A nanobody against a Clostridium phage portal protein

Target, the portal protein or possibly one domain of it: MVNFNERDVLKNKFFTLWFNNEEKATVLTAKATSSLKTQKIPIAGQLGEPSIPIGSEGTGSLSFYKIIDDTLNKDINDCIKAGQPFKFDLIGELENKDTGGSYRVIIENCQITSFEVLNIDITSTDVVKQSYDFEYNPDDVTVE

Starting nanobody: EVQLVESGGGLVQAGGSLRLSCVASGIVVNSLRTAWYRQPPGNERDWVATIFLDETDYADSVKGRFTVSRDNAKNTLYLQMNSLEPEDTATYYCWDRNNDIWGQGTLVTVSS

Modelled complex:
């Protein structure tokens, strides 16, 4: 019997992100949510309306520290100018370095839906950050 | 836009070897999943091999004879074909998952 203990809990501080097979050490936040779509169906003789699945959708967000040599915004903007979606693959891994346990999510064929062209506050002492929203098909998710 | 160009095909005798290359160019070319397909004369396009991240998978007819690999720095996918048989005669295509595009193909002819 495998016993749960507190050492086996995965922790956000041991998170590694790969964007298009390139590790992004500047990642601050990463979130991907798969939402199930359902429709209520009335059934004769029942007061309650059971739900059935009719589809799913995936949405997510990423944020990074902004790096001067980062070409991501240029690449996204070039895709927009070409009338072409910006597609990418995402790998996120949470790791418990004390035990070697891990939780890994692979999301293929993500598409950027928004990015910040300019977001600067010259009155702030915080480092500059960059945020992106994306969508994906939940069928393209692998959890390991 | 994104383009795939296959090369390395040709005429080879049975038992021989060839190495195919597929060079990808364009704005975004780094799909984790890429593959080789082939189309024998007068037949439909058949799957040959897939590389996903660092994992490879092969059609039963080519296991042990063909090896897929890639060089991400050069945006190039390779197919090493050994112990070729006349049944391997086909036009070979590479495929990119995220863009869902194909190259023009490179013809491999294996003579007995």

The site lies mainly on target strands and loops, beside a helix. The nanobody's CDR1 reaches target D78 and C79 on that helix and D89 and I91 on a strand. CDR2 rests on target I106 and E108, while CDR3 meets target K87, D89, E108, N109 and D140. Numbering is sequential along each chain and follows no antibody scheme. Every structure and binding effect described here is computed, not measured. All edits are to the nanobody, and each candidate is compared with the baseline, the best design so far.

1. V29S+L53F. V29 in CDR1 has no steady contact, and L53 in CDR2 only grazes target N21, I91 and R104. The pair is predicted to stabilize the complex and becomes the baseline. S29 remains free, but F53 packs against target W18 and I91. The larger ring probably covers nonpolar surface that leucine hardly reaches.

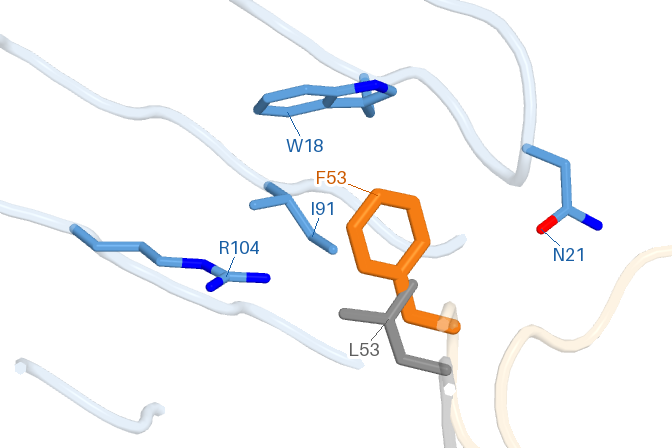
L53F near target W18, I91 and R104, with the old side chain gray, the new one orange and the target blue. In every panel, a dashed line is a polar contact in that particular model; the description keeps to bonds found in a majority of the models.

2. L32I+E55R+N98R. L32 in CDR1 lies against target N20, N21, D89 and I91, while E55 in CDR2 is unengaged. N98 in CDR3 touches target K87 and hydrogen-bonds to D89 and the N109 backbone. The candidate is expected to be a stronger binder, and all three edits carry forward. I32 trades target N21 for E108 and keeps its backbone hydrogen bond to D89. R55 forms a salt bridge with target E144. R98 bridges to target D89, hydrogen-bonds to N20 and packs along K87, F88 and N109. Nanobody D54 also pairs with target R104. Better charge matching is a plausible cause, though no edit is isolated.

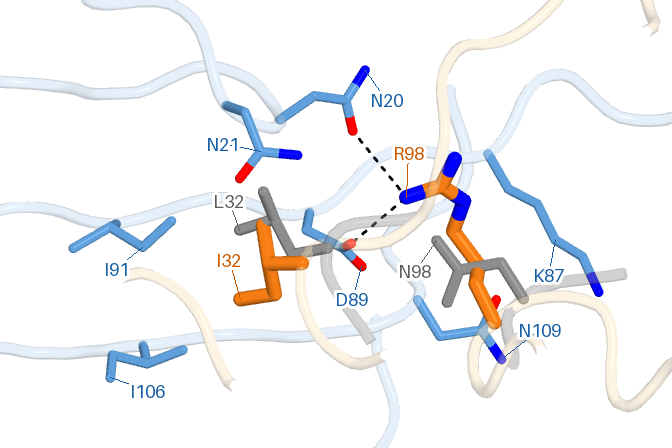
L32I and N98R among target N20, K87, D89, I91 and N109.

3. F53L+R97K+R98Q. F53 covers target W18, I91 and R104. R97 in CDR3 bridges target E108 and D140, and R98 pairs with target D89. The result is a large predicted loss, and the baseline stands. L53 leaves target W18 and R104, K97 holds only E108, and Q98 reduces the D89 salt bridge to a hydrogen bond. Lost packing and lost charge pairs probably add up.

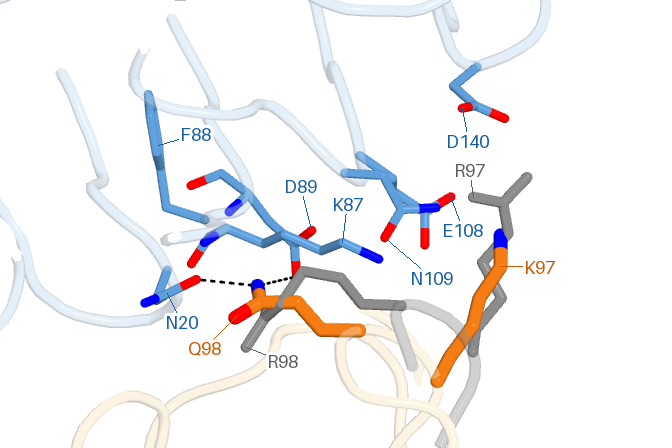
R97K and R98Q beside target D89, E108 and D140.

4. I27V+R98K. I27 in CDR1 rests on target D78 and C79, and R98 lies across the target's K87 to D89 stretch. These conservative edits are predicted to destabilize the complex greatly and are dropped. V27 loses the helix. K98 retains target N20 and K87 but no longer pairs with D89. Positive charge alone seems insufficient here, perhaps because arginine's flat guanidinium group can engage more partners than lysine's amine.

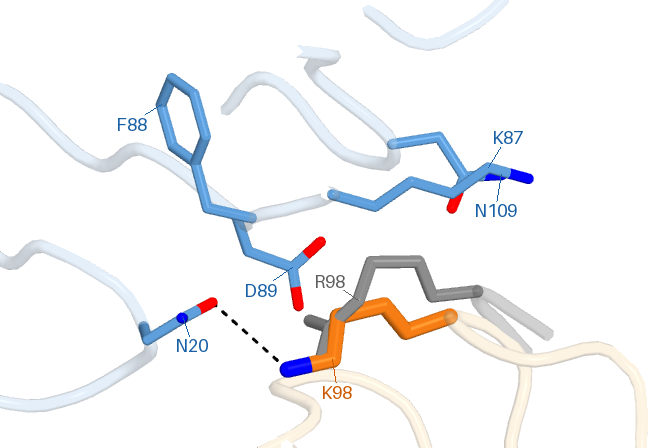
R98K near target N20, K87 and D89.

5. S31K+R33K+R98V. In CDR1, S31 brushes target N21 and D89, and R33 pairs with target E108. R98 bridges to target D89. This candidate is expected to be a much weaker binder and is set aside. The nanobody adopts a different pose, with K31 on target W18 and I91, K33 between target D89 and E108, and V98 on target N21. Removing the arginine at 98 may release an anchor that the new contacts cannot replace.

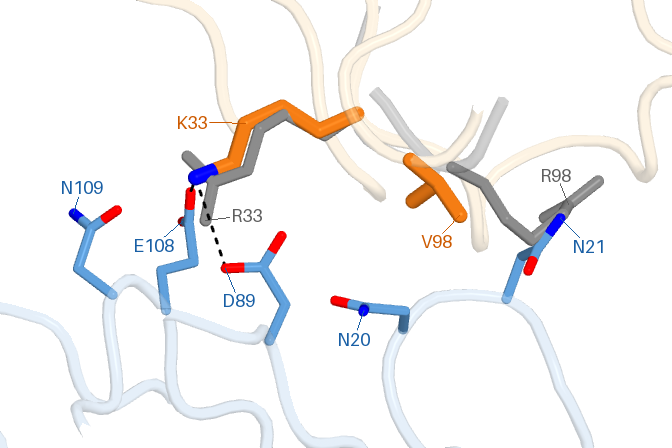
R33K and R98V near target N21, D89 and E108, with the old binder laid onto the new pose.

6. F52V+R98Y. F52 in CDR2 packs against target I106 and E108, while R98 bonds to target N20 and D89. A large predicted loss leaves the baseline unchanged. The candidate cannot be placed reliably, so its contacts are unknown. Valine offers less surface than phenylalanine and tyrosine lacks arginine's charge, and either could matter.

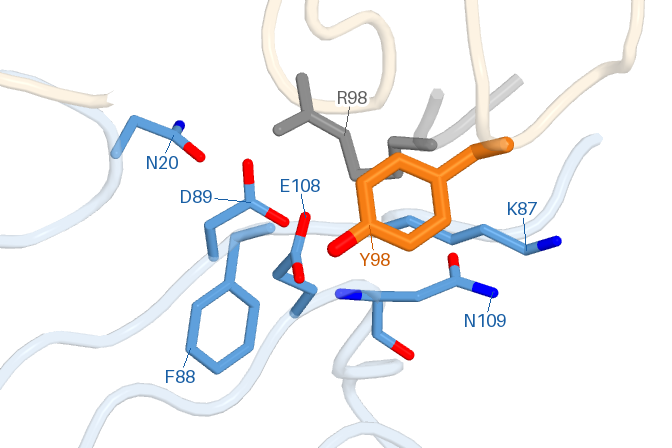
R98Y near target N20 and D89, with the candidate laid onto the baseline's pose.

7. I27F+S31T+F53H+D54Q. I27 contacts the target helix, S31 skims target N21 and D89, F53 sits on target W18, I91 and R104, and D54 pairs with that R104. The set is predicted to destabilize the complex severely and is not kept. F27 extends to target A82 and Q84, and T31 remains marginal. H53 keeps target W18 and I91 and hydrogen-bonds to N21, but neither it nor Q54 holds R104. Losing that arginine may outweigh the added contacts.

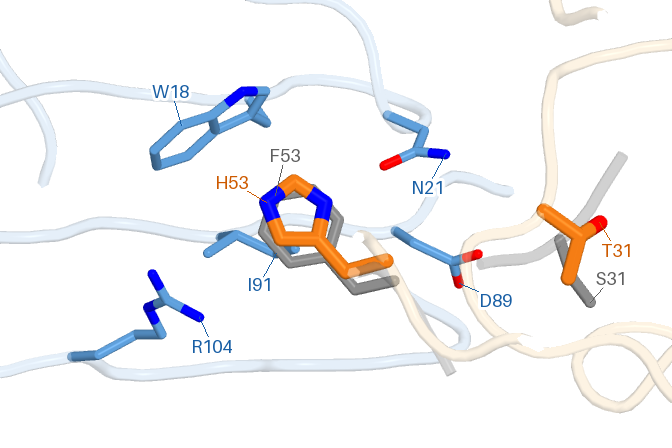
S31T and F53H near target W18, N21, D89, I91 and R104.

8. V28T+S29F+F52L+F53L. V28 in CDR1 touches target F86, and S29 barely reaches target N20. The rings of F52 and F53 cover target I106 and E108, and W18, I91 and R104, respectively. The candidate is expected to bind far more weakly and is discarded. T28 and F29 find no steady partner, L52 only grazes target I106, and L53 keeps target W18 and I91 and adds N21 but loses R104. Leucines probably fill this face less well than aromatic rings.

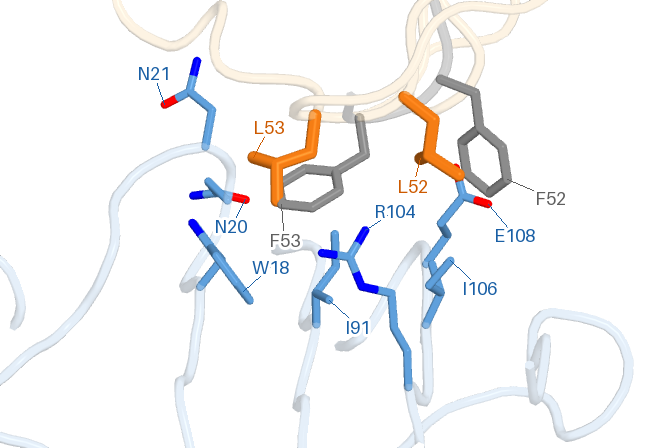
F52L and F53L facing target W18, I91, R104, I106 and E108.

9. I32L+F53L+R97K. I32 and F53 share target I91, and R97 spans target E108 and D140. The predicted loss is large, so the baseline stays. No dependable pose emerges to explain it. Both leucines are present in the starting design, which suggests that their effect depends on the surrounding residues or that R97K contributes.

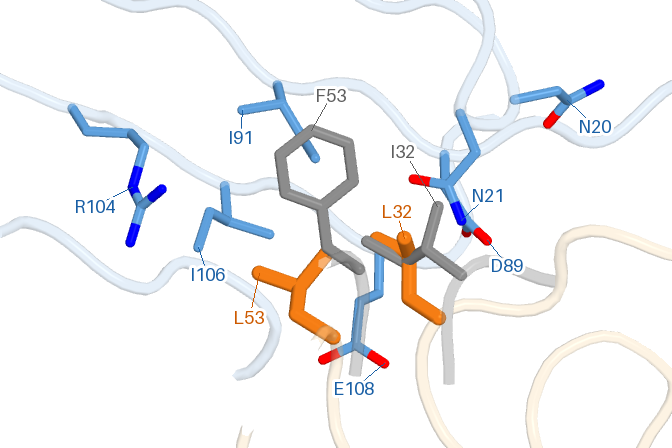
I32L and F53L around target D89, I91 and R104.

10. I27V+S31N+D54N. I27 leans on target D78 and C79, S31 lightly touches target N21 and D89, and D54 bridges to target R104. Together the edits are predicted to destabilize the complex sharply, and none is retained. The binding mode is uncertain. Asparagine at 54 cannot form a salt bridge, and valine may again fall short of the helix.

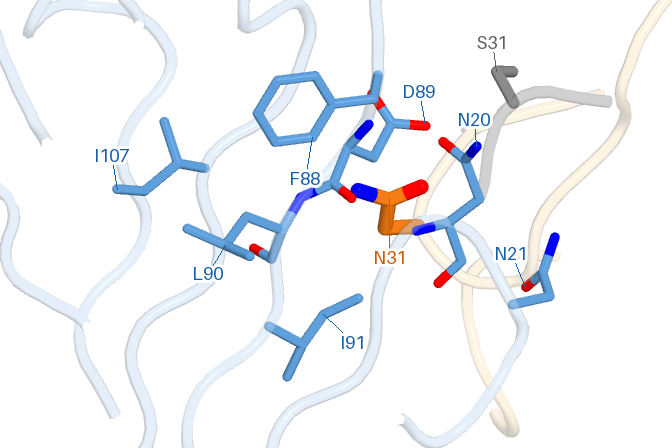
S31N near target N21 and D89, with the candidate laid onto the baseline's pose.

11. R97I+R98Q. The two CDR3 arginines pair with target E108, D140 and D89. The candidate is expected to be a weaker binder, and the baseline holds. I97 makes no steady contact, and Q98 keeps only a hydrogen bond to target D89. Neutral side chains probably suit this acidic patch poorly, although the contacts do not explain why the loss is smaller than for candidate 3.

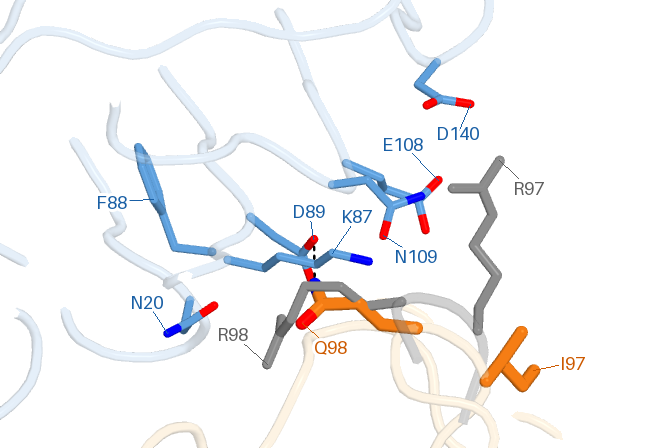
R97I and R98Q opposite target D89, E108 and D140.

12. V28T+F52L. V28 packs against target F86, and F52 against target I106 and E108. The outcome is a large predicted loss, and the pair is dropped. T28 disengages, L52 scarcely reaches its partners, and nanobody I27 slips off target C79. These two edits, shared with candidate 8, thus suffice for a large predicted loss, plausibly through thinner packing.

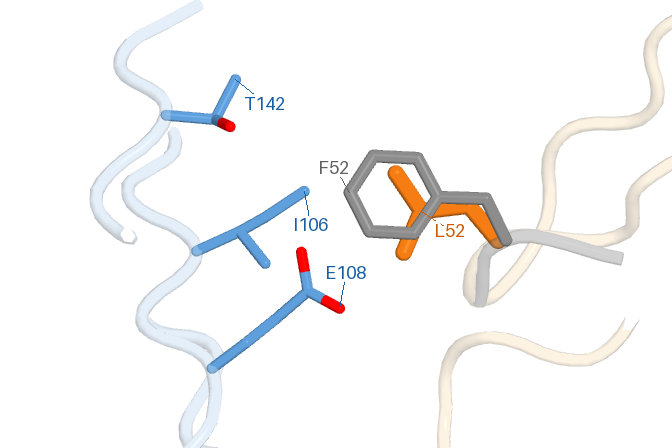
F52L beside target I106 and E108.

13. N30D+R33E+F53W. N30 in CDR1 grazes target N21, R33 pairs with target E108, and F53 lies on target W18, I91 and R104. A much weaker binder is expected, and the baseline remains. No pose is trustworthy. Glutamate at 33 would face a like charge on target E108, so repulsion is a reasonable guess, and W53 cannot be judged separately.

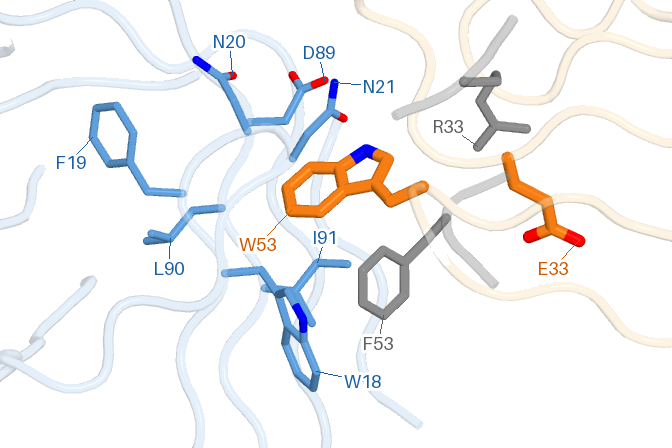
R33E and F53W near target W18, D89 and I91.

14. I27V+S29G+D54P+R98A. I27 meets the target helix, S29 brushes target N20, and D54 and R98 pair with target R104 and D89, respectively. The combination is predicted to destabilize the complex greatly and goes no further. Its placement is unresolved, but the edits remove both charged side chains, and proline may also distort CDR2.

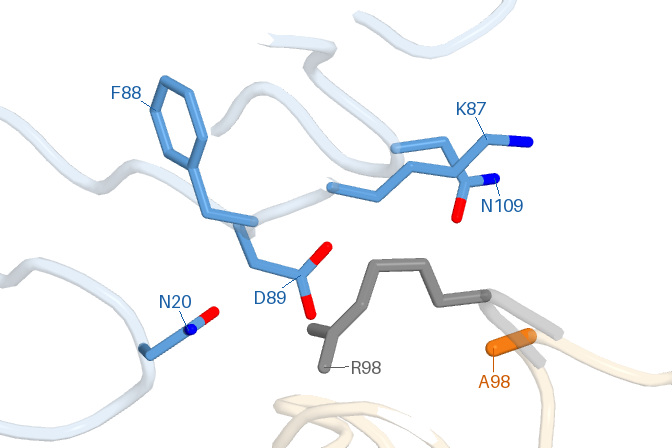
R98A near target N20, K87 and D89.

15. V28G+N30I+T34Q+F52W. V28 contacts target F86, N30 skims target N21, T34 at the end of CDR1 has no steady partner, and F52 covers target I106 and E108. The result is a predicted gain, and this candidate becomes the baseline. W52 packs on target I106 and T142, while I30 makes only glancing contacts and G28 and Q34 no steady ones. Nanobody E1 and R98 gain backbone hydrogen bonds involving target Q84 and K87, respectively, though R97 loses target D140. The broader ring may help, but the four edits share the credit. Evidently neither the F86 contact nor the D140 bridge is indispensable.

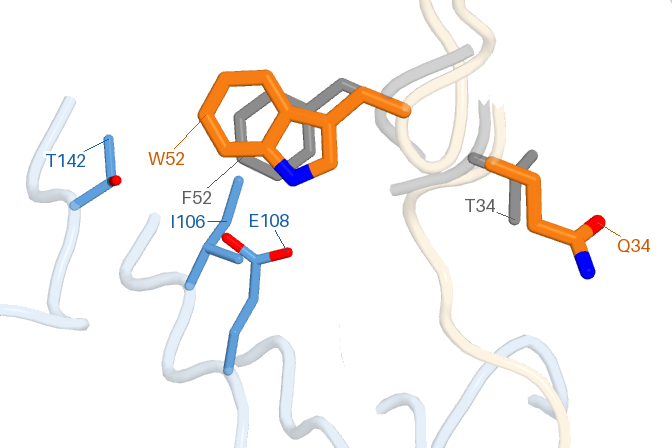
F52W and T34Q, shown with target I106, E108 and T142.

Candidate 15 is the best design overall, with a confidently modelled interface, and is expected to be a much stronger binder than the start.

Final nanobody: EVQLVESGGGLVQAGGSLRLSCVASGIGSISIRQAWYRQPPGNERDWVATIWFDRTDYADSVKGRFTVSRDNAKNTLYLQMNSLEPEDTATYYCWDRRNDIWGQGTLVTVSS

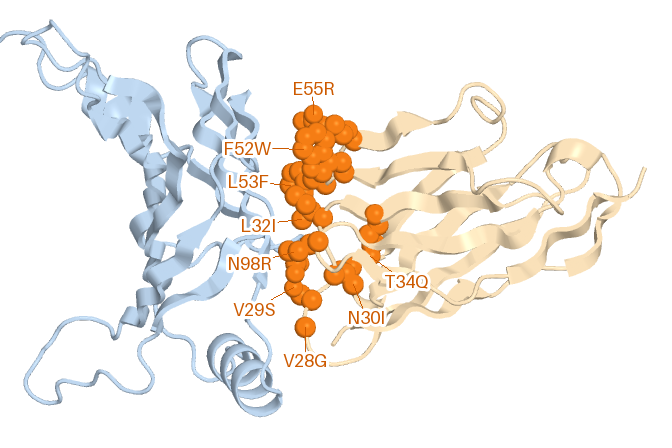
The final complex, with the target pale blue, the nanobody pale orange and side chains that differ from the start as orange spheres.

The predictions favor a nonpolar center bordered by matched charges, though no edit is tested alone. In the center, they favor a large aromatic at nanobody position 52 over target I106, phenylalanine at 53 over target W18, I91 and R104, and isoleucine at 32 against target D89 and I91. Around it, they favor arginine at 98 for target D89 and N20, arginines at 33 and 97 for target E108, aspartate at 54 for target R104, and arginine at 55 for target E144. Isoleucine at 27 maintains contact with target C79, while positions 28 to 30 appear more tolerant. The changes to avoid, on these predictions, are shrinking the side chain at 27, 52 or 53, neutralizing 54, placing an acid at 33, and replacing the CDR3 arginines, even with lysine.